User: How does this nanobody sit on its target, a divalent cation tolerance protein from Roseobacteraceae, or possibly one domain of it?

Target: MTVPAPADRYAIESGTILVVEVPASTATRVRRAIEDAAGLGYGDYDRVSFTSAEGIQRFRTLPTARNPATEDVVEARVLSLRVFLPDAALEPALRAIYATHPYEEPVILLSPGHRALHRRGLDEDNPNRLWNGPAPDWID

Starting nanobody: EVQLVESGGGVVQPGGSLRLSCVASRIRVRRNTWAWYRQTPGNQRDWLATILINGATFYADSVKGRFTVSRDNAKNTVYLQMNSLRPEDTALYYCRDLNRDYWGQGTLVTVSS

Predicted complex (target, then binder):
């Protein structure tokens, strides 16, 4: 896949999309470790990440694991934490995850990818923006 | 406004050394994660080195052992010490604030005999 050319409204950066599956009880700890290591800058914002709702992670432990082997598939509740990493941040983020994640073998998926970053000063009259004087444009 | 100004580039012979500086204004170096990159004409910027808030450092394989990233929080400056320079190190060098995703203007390093 070729890298798209920049446009007037946005620029494109190549990097890595990282997803780590983590129990809800430790997700804040792992997220903060990644933030501290990688900054997670995205335009005029930092510490930018996405956390999913909980899902079901499935596995069996094999005799070579530190955990006791199981005959049946274990179902564990985890959520996905997703970040975009420029190349400068990949190794720091991985080391932070391994240092703070509760599992012997955390599930960490890495995909090469791109992100778009806005360029200021354009598209100022766009009616789809939730921009208005003193109010923030996010919904909480 | 936040500004990052690189300096310290120049012409040097192979095997030589340079120290690059990145002076930040209106942001504290100690509060963010910083990286150095370089770029040759017609190519993407290549990551070289990263220094974390806690002071830990990481390097691309191409420069490991030759380059050292550091910072001086009192001077609000990030450094790149470049030793054992090679002709292939010739490039425009940038610092980057990974928290704000902000770049400096670059400083040119030329390694030639």
């Amino acid at each position: 896949m070729t890298v798209p050319a920049p446009a007037d409204r946005y620029a494109i950066e190549s990097g890595t999309i990282l997803v780590v599956e983590v129990p809800a009880s430790t997700a804040t700890r792992v997220r903060r470790a990644i933030e501290d290591a990688a900054g997670l800058g995205y335009g005029d914002y930092d510490r930018v990440s996405f956390t999913s709702a909980e899902g079901i992670q499935r596995f069996r432990t094999l005799p070579t694991a530190r955990n006791p082997a199981t005959e049946d598939v274990v179902e564990a509740r985890v959520l996905s934490l997703r970040v975009f990493l420029p190349d400068a941040a990949l190794e720091p983020a991985l080391r932070a995850i391994y240092a703070t994640h509760p599992y012997e073998e955390p599930v960490i998926l890495l995909s090469p990818g791109h992100r778009a970053l806005h360029r200021r000063g354009l598209d100022e009259d766009n009616p789809n923006r939730l921009w208005n004087g003193p109010a923030p444009d996010w919904i909480d | 406004e936040v500004q990052l100004v690189e300096s310290g580039g120049g012409v040097v012979q192979p095997g030589g050394s340079l120290r690059l500086s990145c002076v930040a204004s209106r942001i504290r170096v100690r509060r963010n994660t910083w990286a150095w990159y370089r770029q040759t004409p017609g190519n993407q910027r290549d990551w070289l080195a990263t220094i974390l808030i806690n002071g830990a450092t990481f390097y691309a394989d191409s420069v490991k052992g030759r380059f050292t990233v550091s910072r001086d929080n009192a001077k609000n400056t990030v450094y790149l010490q470049m030793n054992s320079l090679r002709p292939e190190d010739t490039a425009l060098y940038y610092c980057r604030d990974l928290n704000r995703d902000y770049w400096g203007q670059g400083t040119l390093v030329t390694v030639s005999s």

Model: The structures and binding effects here are all computed, and only experiments could confirm them. Numbering runs sequentially along each chain, not by an antibody scheme.

The binder's CDR1, CDR2 and framework residues Y37 and W47 cover the target's helical stretches D36 to A38 and D87 to R95. CDR3 reaches the target's loop residues G39, G41 and D46 and strand residues E13 and R115.

User: Take R to N at position 96 with D to Y at position 101. Is that variant predicted to bind more tightly than the starting design?

Model: No, far less tightly. In CDR3, R96 forms a salt bridge with the target's E13 and D101 forms another with its R115. Both charges disappear, and no reliable binding arrangement emerges, so neither mutation can be singled out.

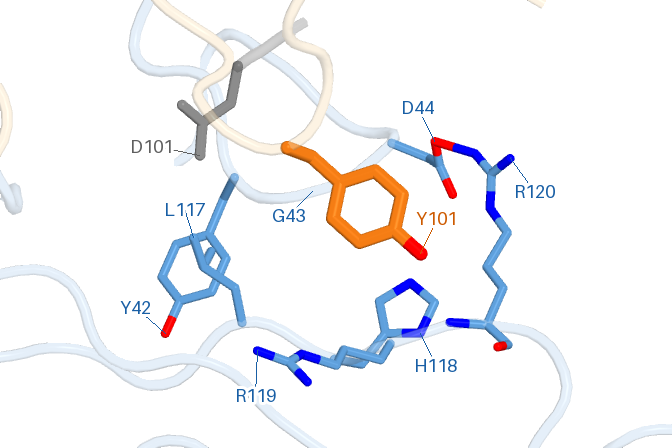
D to Y at position 101, overlaid on the earlier pose near target Y42, G43 and L117, with the old side chain gray, the new orange and target residues blue. These views use one predicted model apiece and draw its polar contacts as dashes; the text goes by what most predictions agree on, which may be fewer bonds.

User: What's the predicted binding verdict on F to L at position 58?

Model: Unfavorable: much weaker binding. This CDR2 ring lies against the target's helix at E91, P92 and R95. Leucine leaves the placement uncertain, perhaps because it lacks a broad, flat face to cover proline and the neighboring side-chain stems.

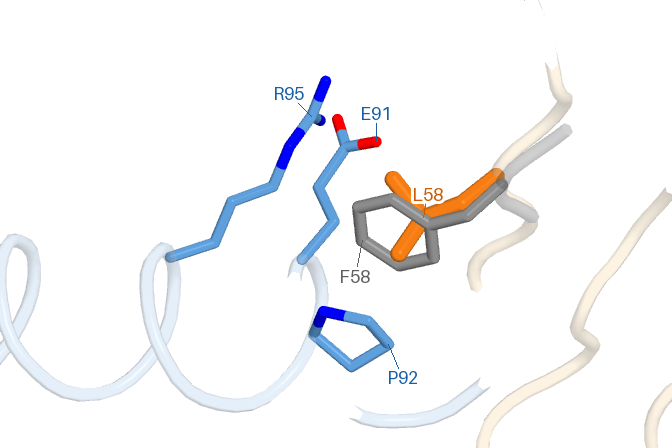
F to L at position 58, with target E91, P92 and R95.

User: With T to R at position 50, is the binder expected to hold on as well as before?

Model: No, it is predicted to hold on far less well. T50 in CDR2 hydrogen-bonds to the backbone of the target's A88, and the variant finds no dependable fit. Arginine is probably too long for such a close approach.

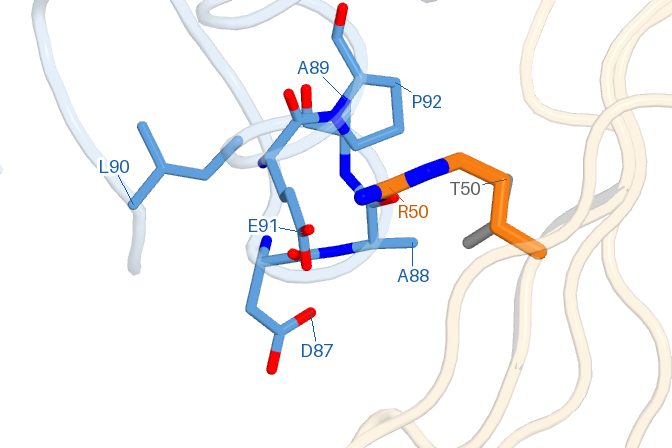
T to R at position 50, overlaid on the earlier pose beside target D87, A88 and A89.

User: Tell me plainly whether D to N at position 101, on its own, helps or harms predicted binding.

Model: It helps greatly, and this variant becomes the incumbent. Aspartate pairs with the target's R115 but also sits near its negative E13. Neutral asparagine only grazes G41, Y42, G43, R115 and L117. Relief from repulsion plausibly outweighs the lost salt bridge.

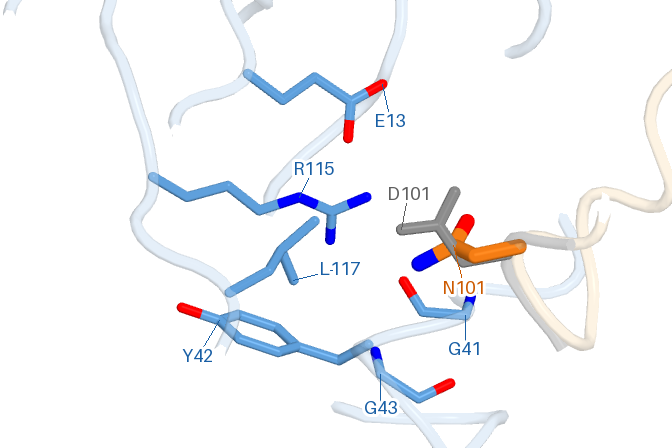
D to N at position 101, with target E13, G41 and R115.

User: How does T to V at position 33, with F to Y at position 58, stack up against the incumbent?

Model: Roughly level in predicted binding, so neither is kept. In CDR1, T33 hydrogen-bonds to the backbone of the target's D36 and A37, whereas valine rests against A37, A38 and G39. Tyrosine preserves the ring's contacts with E91, P92 and R95. Both may be tolerated, or their effects may cancel.

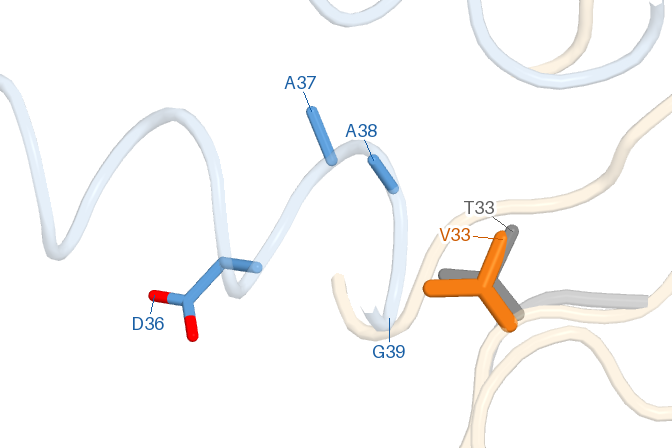
T to V at position 33, with target D36 through G39.

User: Is R to E at position 96 neutral for predicted binding?

Model: No, it's strongly detrimental, and no convincing complex forms. Arginine lies against the target's P86 and pairs with E13, despite the positive R115 nearby. Glutamate would face E13 with a like charge. Both variants lacking R96 fare badly, which suggests that its salt bridge matters.

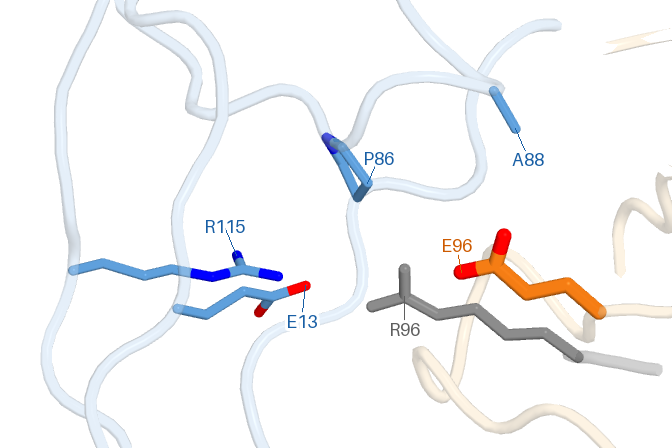
R to E at position 96, with target E13, P86 and R115.

User: Does T to V at position 33, with I to K at position 53, give tighter predicted binding than the incumbent?

Model: Yes, tighter, and both are carried forward. Valine trades threonine's backbone hydrogen bonds for contact with the target's A38. In CDR2, lysine keeps isoleucine's contact with the target's D36 and adds a salt bridge to it, though the positive R47 is close. That pairing is a plausible contributor, but neither mutation is tested alone.

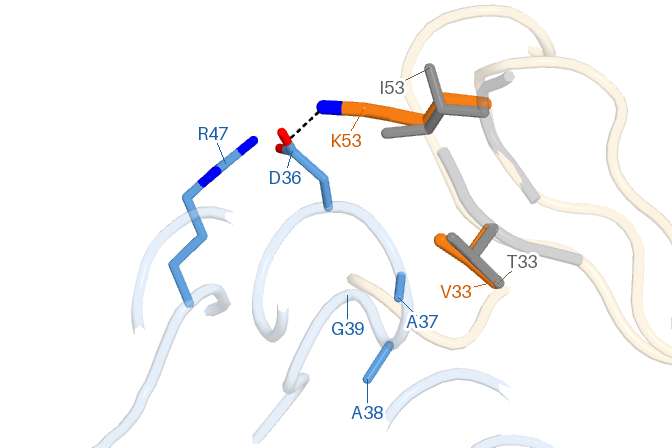
T to V at position 33 and I to K at position 53, with target D36, A38 and R47.

User: What's the verdict on F to I at position 58 with L to F at position 98?

Model: Unfavorable: much weaker predicted binding, with no trustworthy placement. Isoleucine removes the ring from the target's P92 patch. L98 in CDR3 touches the target's A88 and makes a backbone hydrogen bond with G41, a fit that phenylalanine may crowd. Either mutation could be responsible.

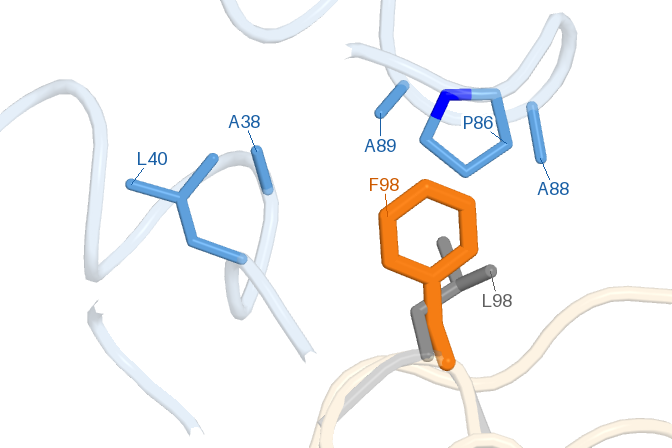
L to F at position 98, overlaid on the earlier pose near target A38, P86 and A88.

User: With F to M at position 58, does the modelled binder hold on as well as the incumbent?

Model: No, it holds on less well. Methionine still reaches the target's E91, P92 and R95, but the binder's L52 loses touch with A37, and its N101 with G41. A flexible chain may support the interface less firmly than a ring.

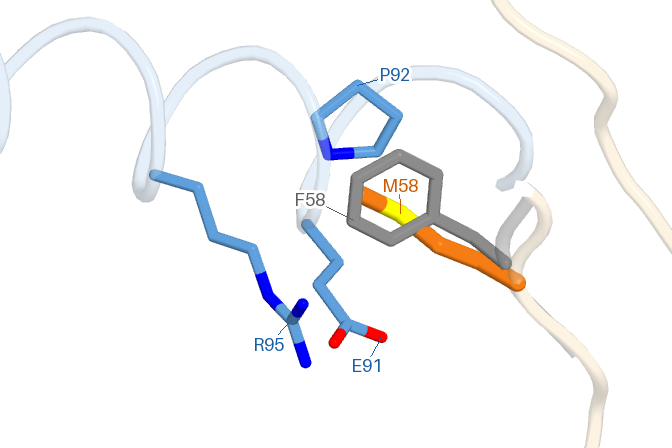
F to M at position 58, with target E91, P92 and R95.

User: Does V to S at position 33, with F to S at position 58, help or harm?

Model: It harms predicted binding severely. Valine's contact with the target's A38 and the ring's cover over E91, P92 and R95 give way to small polar side chains, and the binder has no clear resting place. Lost nonpolar surface is a likely cause, though each position's share is unknown.

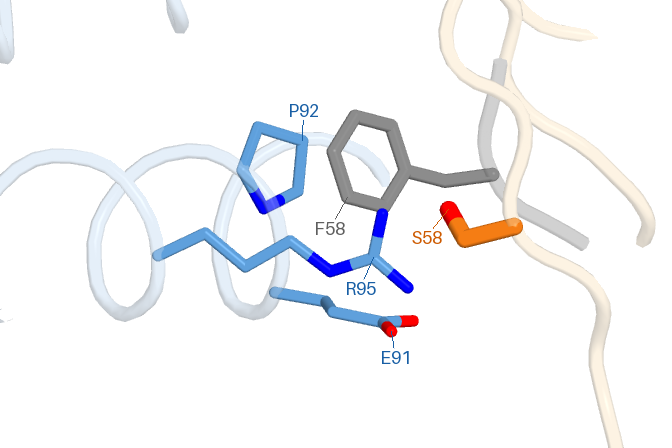
F to S at position 58, with target E91, P92 and R95.

User: How does F to L at position 58 stack up when made in the present incumbent?

Model: Far behind it in predicted binding. This time there is a defined complex, in which leucine touches the target's E91 and P92 but misses R95. The binder's K53 also stops resting against D36, and its N101 against G41. Leucine again seems unable to replace the ring.

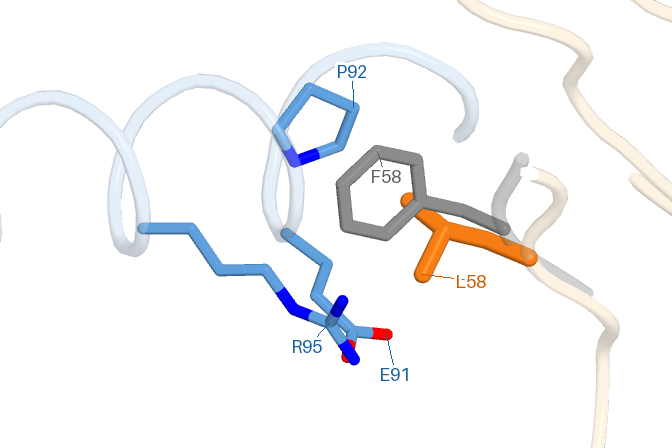
F to L at position 58, beside target E91, P92 and R95.

User: Is L to Y at position 98 a neutral change?

Model: No, it's predicted to be very detrimental, leaving no credible arrangement. Leucine fits against the target's A88 while its backbone bonds to G41. As with phenylalanine, a rigid ring may be too bulky here, and this time no second mutation clouds the result.

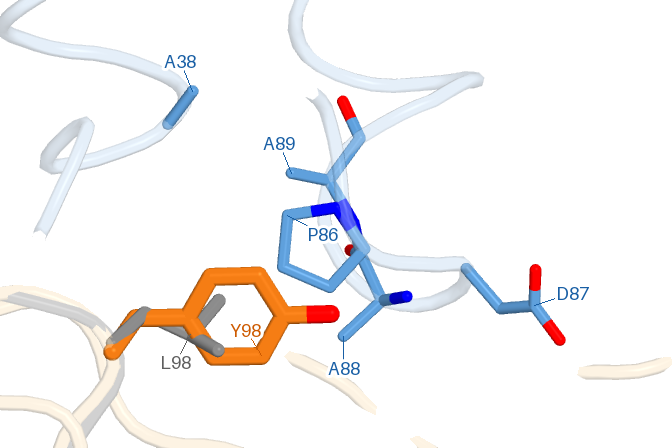
L to Y at position 98, overlaid on the earlier pose near target A38, P86 and A88.

User: Is L to F at position 52 expected to bind more tightly than the incumbent?

Model: No, much less tightly. This CDR2 leucine spans the target's A37 and P92, on separate helices. Phenylalanine leaves the binding position unresolved, possibly because it overfills the space between them.

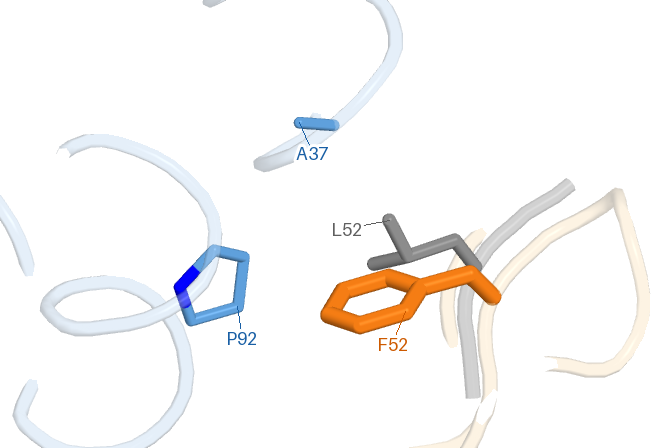
L to F at position 52, with target A37 and P92.

User: What's the binding verdict on L to I at position 52?

Model: Favorable: stronger predicted binding, making this the incumbent. Isoleucine touches the same target residues, A37 and P92. Elsewhere, the binder's V33 gains contact with A37 and G39, and its Y37 regains a starting hydrogen bond to D87, while N101 leaves G41. Different branching at the same size may let the neighbors settle better.

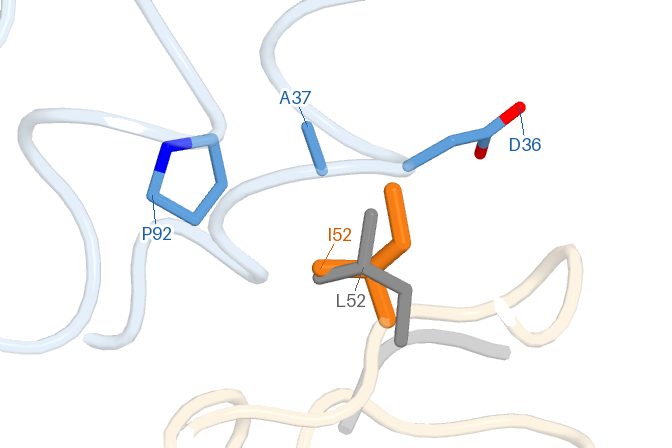
L to I at position 52, with target D36, A37 and P92.

User: With Y to F at position 59, is the binder predicted to hold on as well as before?

Model: Yes, about as well, so the incumbent stays. Neither residue at this CDR2 position makes lasting contact with the target. The binder's Y37 gains packing against D87, without evident benefit.

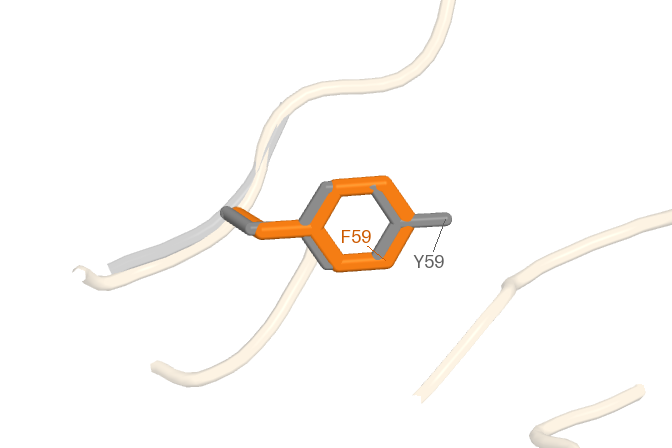
Y to F at position 59, with no target residue near enough to draw.

User: Which design comes out best, and what does this target want?

Model: The best carries V33, I52, K53 and N101. Its interface is modelled with confidence, and its predicted binding is far stronger than the starting design's.

Final nanobody: EVQLVESGGGVVQPGGSLRLSCVASRIRVRRNVWAWYRQTPGNQRDWLATIIKNGATFYADSVKGRFTVSRDNAKNTVYLQMNSLRPEDTALYYCRDLNRNYWGQGTLVTVSS

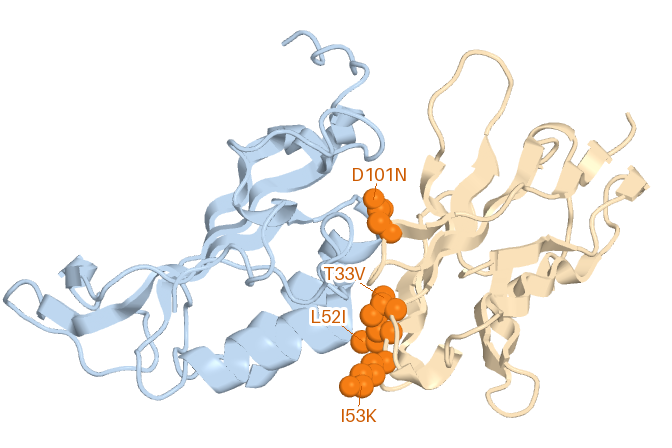
The final complex, with the target pale blue, the binder pale orange and the changed side chains as orange spheres.

The predictions favor an aromatic ring at binder position 58 over the target's E91, P92 and R95, and a compact aliphatic residue at 52, preferably isoleucine, between A37 and P92. Around the target's A88, they favor keeping the small T50 and nonpolar L98. The binder's Y37 and W47 against D87 and A88, and its N99 against D46, also contribute contacts but are never varied.

For charge, they favor arginine at 96 facing the target's E13, and neutral asparagine over aspartate at 101. V33 against the target's A37 to G39 and K53 against D36 are favored as a pair. The changes to avoid are a nonaromatic residue at 58, rings at 52 or 98, arginine at 50, and negative charge near the target's E13.